# Tuning a nanobody against a Clostridium DUF3850 protein

The target is a DUF3850 domain-containing protein from Clostridium, or possibly one domain of it: MEYKLNISEKDFNDIYFGRKKFLVRNDNIDFKIGDILILKEYENEKYTGNIMHRVITYIENNNAYLKEDFLILGIAEISKLYT

The binder is a 126-residue nanobody, which starts as: QVQLQESGGGLVQAGGSLTLSCAVSGLTLSTSDMGWFRQAPGKEREFVAAIRWSTGTTYYTDSVKGRFTISRDNAKNTVFLQMNSLKPEDTAVYYCAASFGIINLSETYEDNYDYWGQGTQVTVSS

Predicted structure:
Amino acid sequence: MEYKLNISEKDFNDIYFGRKKFLVRNDNIDFKIGDILILKEYENEKYTGNIMHRVITYIENNNAYLKEDFLILGIAEISKLYT
Amino acid sequence: QVQLQESGGGLVQAGGSLTLSCAVSGLTLSTSDMGWFRQAPGKEREFVAAIRWSTGTTYYTDSVKGRFTISRDNAKNTVFLQMNSLKPEDTAVYYCAASFGIINLSETYEDNYDYWGQGTQVTVSS
Repeated sequence: MEYKLNISEKDFNDIYFGRKKFLVRNDNIDFKIGDILILKEYENEKYTGNIMHRVITYIENNNAYLKEDFLILGIAEISKLYT
Repeated sequence: QVQLQESGGGLVQAGGSLTLSCAVSGLTLSTSDMGWFRQAPGKEREFVAAIRWSTGTTYYTDSVKGRFTISRDNAKNTVFLQMNSLKPEDTAVYYCAASFGIINLSETYEDNYDYWGQGTQVTVSS
């Protein structure tokens, strides 16, 4: 399944350059490991035109420190295929 | 090629009802979200309602809650907007929209929607 998620400019930059490898979300979406995330960069509620793709590799939703309906998504780069 | 065609717009008296339809072709709806937006004269286009095709989960802007209902017919690839208790403030061009992929329905940005219809005029007279 492919999902489009809006993320902040800071998160986009940190994920793009490999500093951040997860997302904390409350999208009311039943995510699965292996799902594809299309991450759209937003600044001040406006799409900047930048996107990237990531795969969900881990889901944390049984953590007493998470607010109800929040989860942590571990993410990784997707291998690219060129023709 | 993805096509969205709105229908059902028109002139209606305040307090009246109207049903909009949006027929969809060329898109796999089971992996999409659908929405309705509207644009009043001289204003920016604004979100009205959205539905997740696969589950029927809905989300509405506050000003239409309790008056408007979004629904779908799986067999006809059609989304509906039932508009009840119409007010002059509801006068606008109404646009049907569809996403490629699943989105967060509570994030009501137009940029979440990839495909758009041409719009249908709804005019509510006082």

The target site combines strand residues (E2, Y3, K4, N6, R25, I38, K40, Y42) with loop residues (M1, N26 to I29, E45, Y47), a mix of charged, polar and hydrophobic chemistry. Numbering runs sequentially along each chain, without an antibody scheme.

Every structure and binding outcome here is computed, and none is measured. Each trial mutates the parent, meaning the best design so far. The starting nanobody has no reliably predicted position on the target.

## Trial 1: E107L

E107L swaps an acid for a hydrophobic side chain in the binder's CDR3 loop, where no contacts can yet be assigned. If you make this mutation, predicted binding goes down. The variant also lacks a reliable pose, leaving the cause unclear.

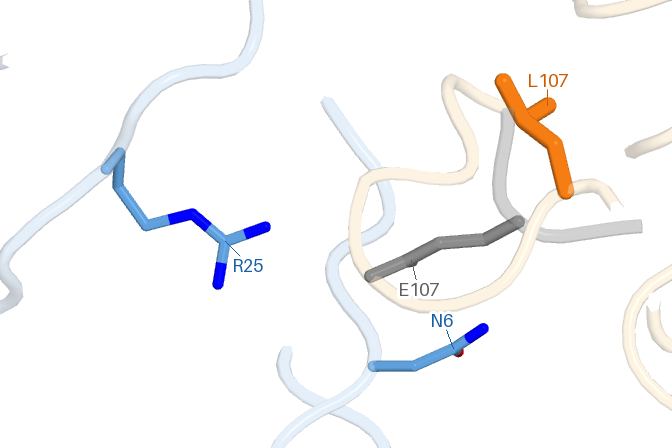
E107L near target N6 and R25, with the old side chain gray, the new one orange and target residues blue. Each close-up shows one of several predicted models, with close polar atoms joined by dashes; the text goes by what most predictions agree on, which may be fewer bonds.

## Trial 2: S99Q and Y109G

S99Q lengthens a polar CDR3 side chain, while Y109G removes an aromatic ring from the same loop. Neither residue has known partners yet. The variant is expected to bind less tightly than the parent. Its placement remains uncertain, and the two effects cannot be separated.

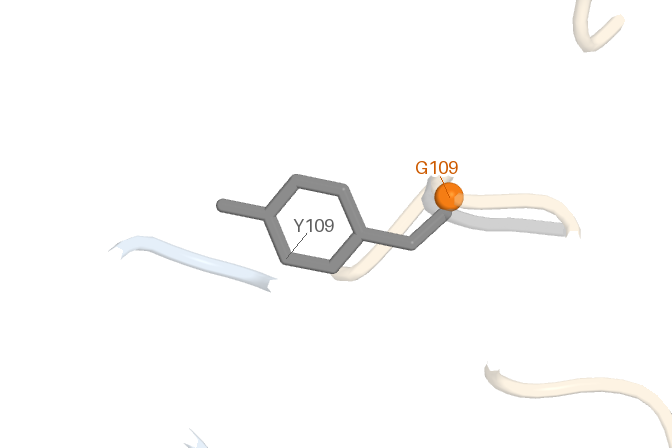
Y109G, with the old binder laid onto the new pose and no target residue close enough to draw.

## Trial 3: N112F

N112F replaces a CDR3 amide, also without assigned contacts, with an aromatic ring. The variant is predicted to bind better and becomes the parent.

A defined complex appears. F112 hydrogen-bonds through its backbone to target K4 and rests against L5, N6, K40 and Y42. The ring plausibly settles the loop by covering this patch.

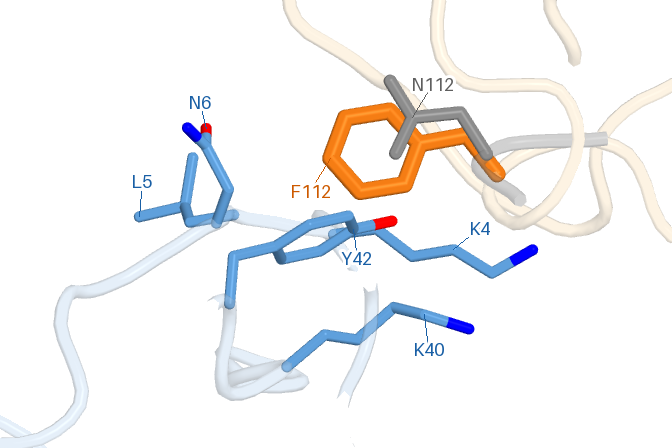
N112F beside target K4, L5, N6, K40 and Y42.

## Trial 4: T31M

Binder T31, in CDR1, lies against target M1, and T31M offers a longer, flexible side chain. With this mutation, predicted binding drops sharply. The pose is no longer dependable, perhaps because methionine needs more room than the position allows.

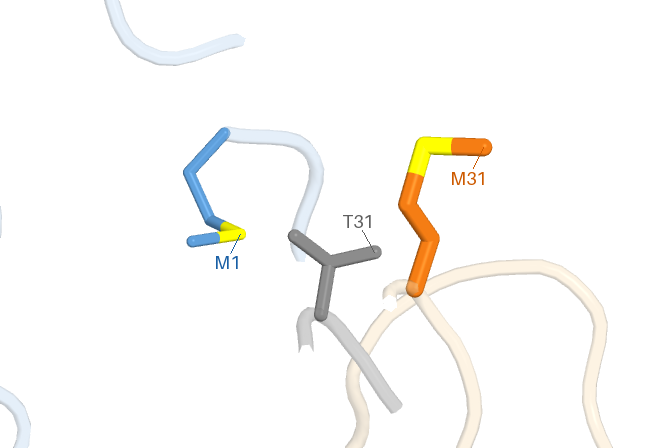
T31M beside target M1.

## Trial 5: T31A and D111F

T31A shrinks the binder residue touching target M1. D111F puts a ring on a CDR3 residue that contacts target Y47 and bonds through its backbone to K40. The variant is expected to bind less tightly than the parent.

A31 makes no consistent contact, while F111 lies against target Y42 and E45. Binder F100 gains packing on target K4, but binder S99 loses its hydrogen bond to K4, and binder Y109 loses its packing on target N6 and its bond to E45. CDR3 seems to shift, though either mutation could be responsible.

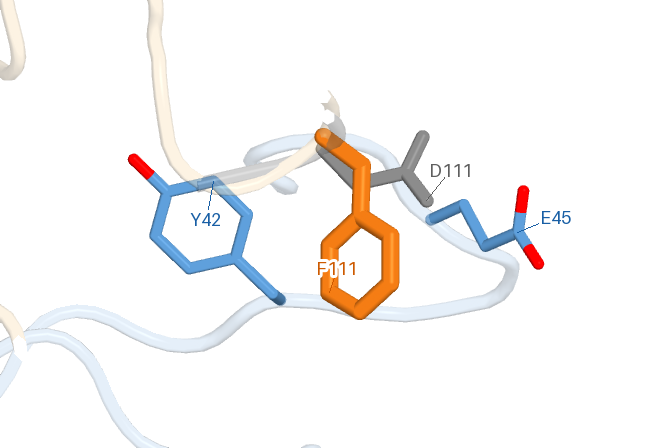
D111F near target Y42 and E45, with the old binder laid onto the new pose.

## Trial 6: D111F

D111F now comes alone, replacing the aspartate that meets target K40 and Y47. The variant binds far worse in the prediction, with no trustworthy pose. A small acid probably suits the neighborhood of a lysine better than a bulky, uncharged ring does.

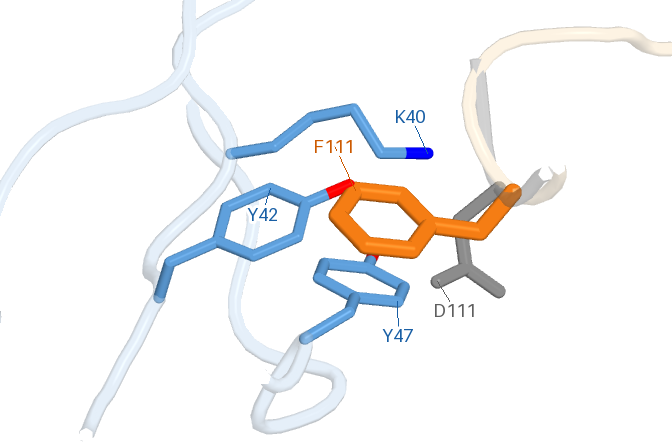
D111F laid onto the parent's pose, near target K40, Y42 and Y47.

## Trial 7: T31A

T31A alone trims the CDR1 threonine touching target M1. If you make this mutation, predicted binding goes up, and the variant becomes the parent, carrying A31 and F112.

Alanine still touches M1. Together with the methionine result, this suggests that a small side chain fits best here. It also points to D111F as the liability in trial 5.

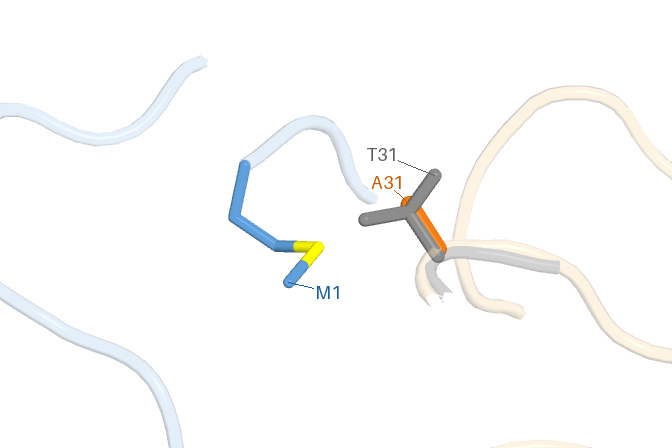
T31A beside target M1.

## Trial 8: S99A

Binder S99 hydrogen-bonds to target K4, and S99A removes its hydroxyl. The variant is expected to bind much less tightly than the parent. No reliable pose remains. Since so little else changes, the hydroxyl probably matters as a partner for the lysine.

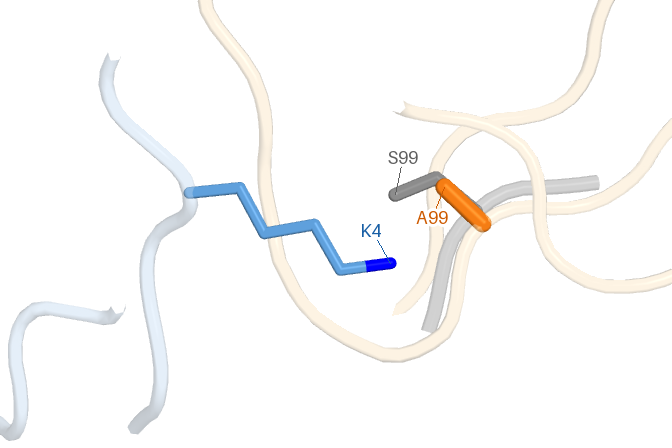
S99A beside target K4.

## Trial 9: I102M

Binder I102, in CDR3, packs against target M1, Y3 and I29 and forms backbone-to-backbone hydrogen bonds with E2 and K4. I102M keeps it hydrophobic but removes the branch. The variant is predicted to bind worse.

Methionine retains the backbone bonds and the contacts with M1 and Y3, but loses I29. Isoleucine's branched shape likely fills this hydrophobic patch more completely.

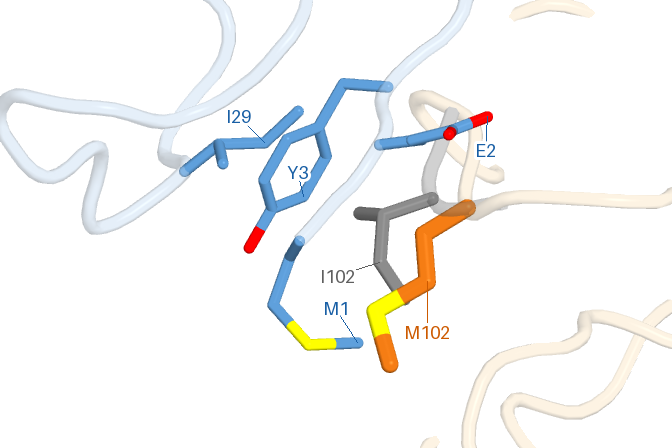
I102M among target M1, E2, Y3 and I29.

## Trial 10: D114T

Binder D114, in CDR3, forms a salt bridge with target K4, and D114T removes the charge. Make this mutation and computed binding falls steeply. The complex becomes uncertain, probably because a neutral hydroxyl cannot replace the carboxylate's attraction to lysine.

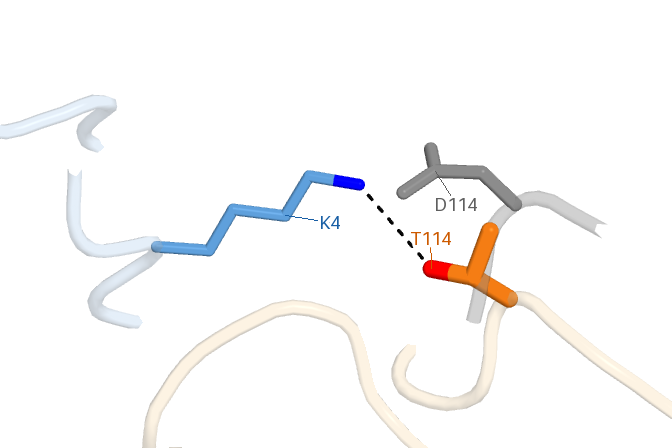
D114T beside target K4.

## Trial 11: N104H

Binder N104, in CDR3, touches and hydrogen-bonds to target D27. N104H exchanges its amide for an imidazole. The variant is expected to bind much less tightly than the parent, and its position is unresolved. Histidine can also donate a hydrogen bond, so its size or geometry may be the obstacle.

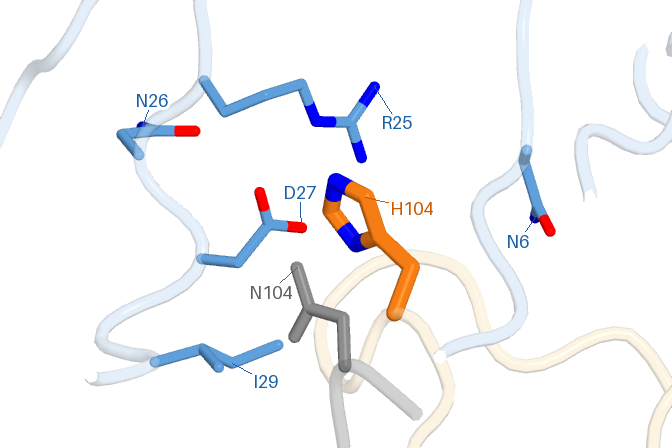
N104H near target N6, R25, N26, D27 and I29.

## Trial 12: S99E

S99E replaces the binder serine bonded to target K4 with a longer, acidic residue. The variant is predicted to bind far worse and has no dependable pose.

An opposite charge is evidently not enough. With alanine also disfavored, the position seems to need a side chain that is both short and able to hydrogen-bond.

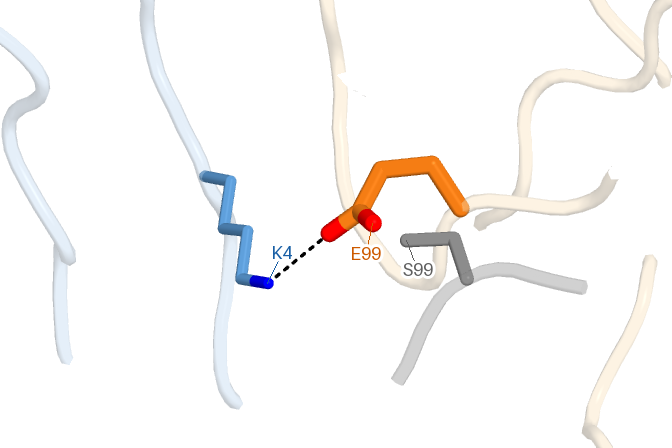
S99E beside target K4.

## Trial 13: S99A and D111F

S99A removes the hydroxyl bonded to target K4, and D111F replaces the aspartate at target K40 and Y47. If you make both mutations, predicted binding goes down sharply. The variant cannot be placed reliably. Each mutation was already unfavorable alone, and pairing them brings no rescue.

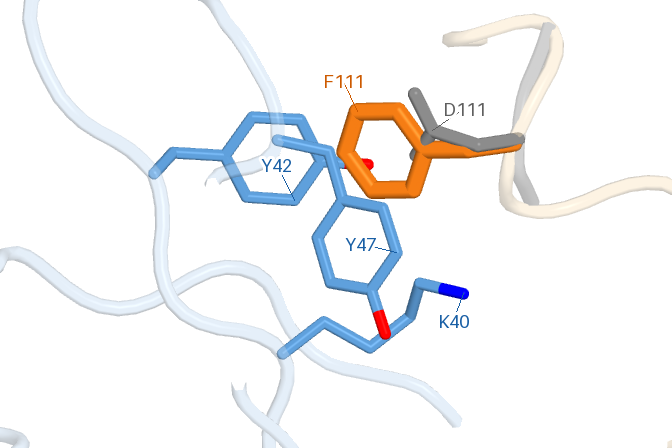
D111F laid onto the parent's pose, near target K40, Y42 and Y47.

## Trial 14: Y109H

Binder Y109 rests against target N6, Y42 and E45. Y109H makes the ring smaller and more polar. The variant is expected to bind much less tightly than the parent. The pose loses definition, suggesting that tyrosine's broader surface helps hold this part of CDR3.

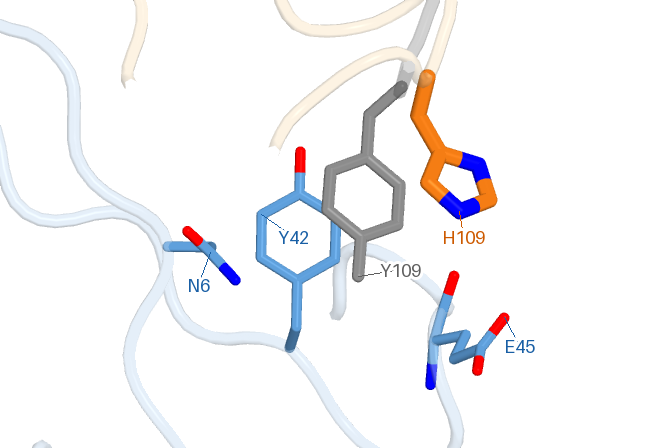
Y109H laid onto the parent's pose, near target N6, Y42 and E45.

## Trial 15: I102N

I102N puts a polar amide where the binder's isoleucine meets target M1, Y3 and I29. The variant binds far worse in the prediction, without a settled pose.

Methionine at least preserved the complex. Hydrophobicity therefore appears to be the first requirement here, with shape refining the fit.

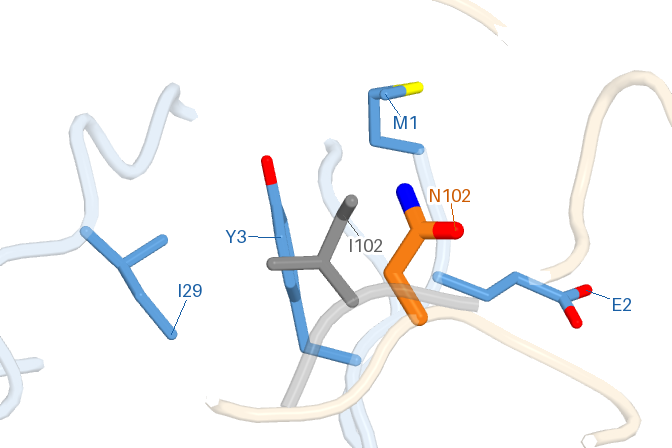
I102N among target M1, E2, Y3 and I29.

## Trial 16: R52S

Binder R52, in CDR2, only grazes target N28 and I29. R52S shortens it and removes its charge. With this mutation, predicted binding drops sharply. Serine makes no lasting target contact, but losing so light a touch does not explain so large an effect.

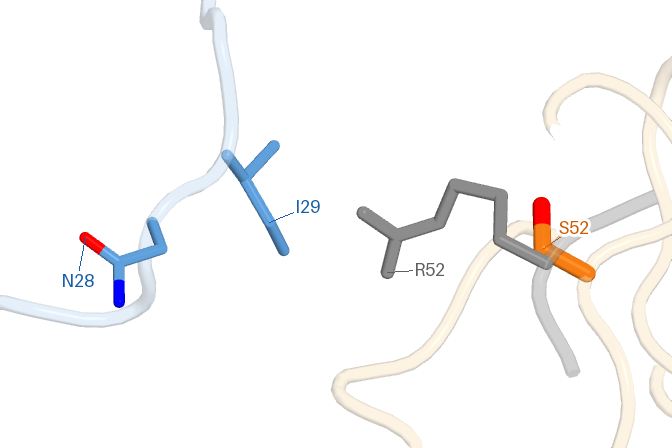
R52S near target N28 and I29.

## Trial 17: G101D

Binder G101, in CDR3, just brushes target E2. G101D adds an acidic side chain. The variant is expected to bind much less tightly than the parent, and no reliable complex emerges. Aspartate may repel E2, or the loop may need glycine's compactness and flexibility beside the backbone bonds of binder I102.

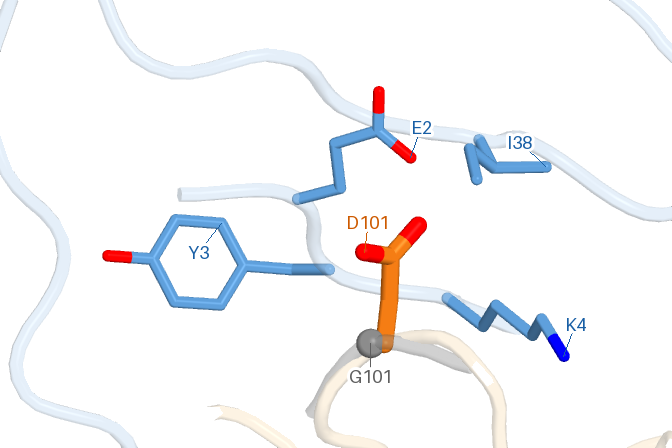
G101D laid onto the parent's pose, near target E2, Y3, K4 and I38.

## Trial 18: I103P

Binder I103, in CDR3, lies against target K4. I103P constrains the backbone and removes its amide hydrogen. The variant is predicted to bind far worse, and its placement is uncertain. Proline may distort the neighboring backbone pairing, as well as giving up isoleucine's packing.

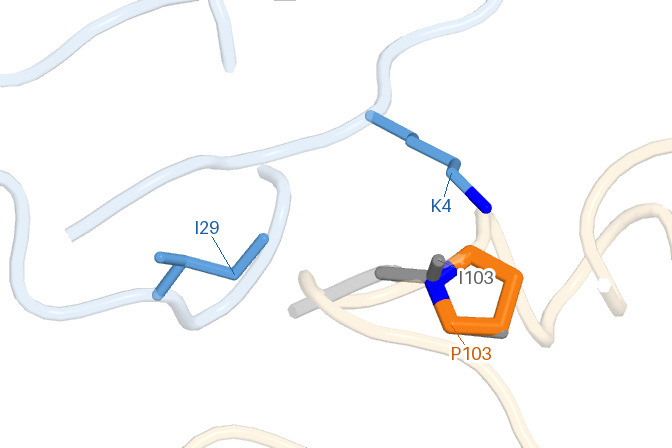
I103P laid onto the parent's pose, near target K4 and I29.

## Trial 19: F100Y and F112N

F100Y adds a hydroxyl to a CDR3 ring that touches target E2. F112N restores asparagine where the binder covers target L5, N6, K40 and Y42. Both old residues bond through their backbones to target K4. If you make these mutations, predicted binding rises greatly, and both are kept.

Y100 hydrogen-bonds to target E2 and packs against E2 and I38, though its backbone bond to K4 is gone. N112 keeps its own bond to K4 and trades the ring's packing for a hydrogen bond to N6.

Elsewhere, binder R52 gains a bond to the backbone of target N28. Binder E107 bonds to target N6, while coming close to the like charge of D27, and binder Y109 stops packing on N6. Better-matched polar partners may explain the gain, but neither mutation can be credited alone.

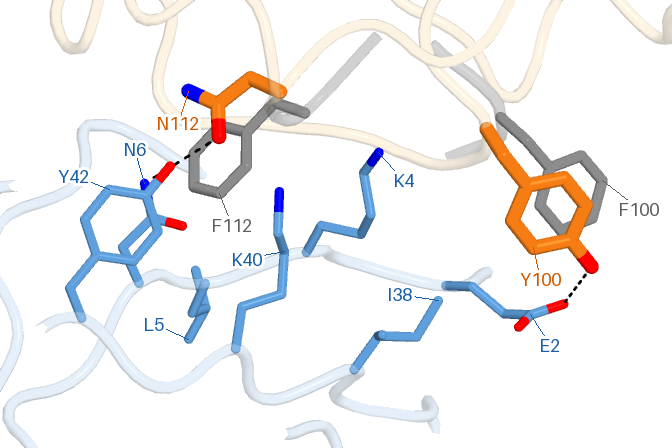
F100Y and F112N among target E2, K4, L5, N6, I38, K40 and Y42.

## What this target wants from a binder

The best design comes from trial 19: QVQLQESGGGLVQAGGSLTLSCAVSGLTLSASDMGWFRQAPGKEREFVAAIRWSTGTTYYTDSVKGRFTISRDNAKNTVFLQMNSLKPEDTAVYYCAASYGIINLSETYEDNYDYWGQGTQVTVSS

It differs from the start only by T31A and F100Y, yet has a confidently modelled interface and far better predicted binding. The phenylalanine at 112 helped along the way but proves dispensable with Y100 present.

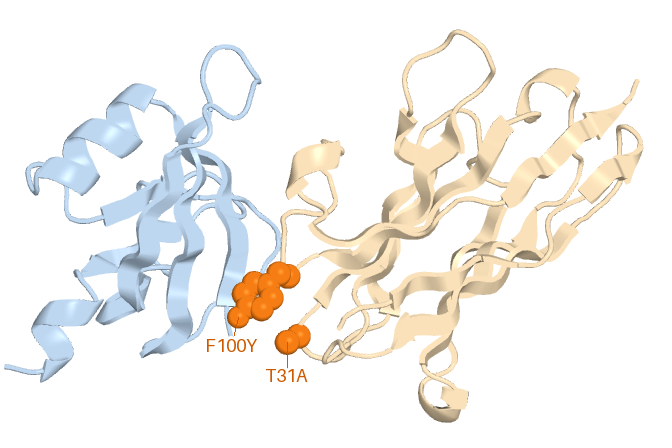
The final complex, with the target pale blue, the binder pale orange and side chains that differ from the start as orange spheres.

The predictions favor an interface carried by CDR3. At its center, binder I102 pairs its backbone with target E2 and K4 and sets a branched hydrophobic side chain against M1, Y3 and I29. Target K4 is a hub, also met by the binder's I103 packing, N112 backbone and D114 salt bridge.

Around this core, the models favor specific polar partners. Binder D111 forms a salt bridge with target K40, hydrogen-bonds to Y42 and touches Y47. The binder's amides N104 and N112 bond to target D27 and N6 respectively. Its tyrosines supply broad surfaces, Y100 at target E2 and I38, and Y109 at Y42. Binder E107 reaches target N6 despite the nearby D27, and binder R52 reaches the target's N28 backbone.

The predictions also favor small binder residues at A31, S99 and G101, although none is among the final design's main contacts. They disfavor a long side chain at 31, alanine or glutamate at 99, an acid at 101, a polar residue at 102, proline at 103, histidine at 104 or 109, and loss of the charged side chains at 52, 111 and 114.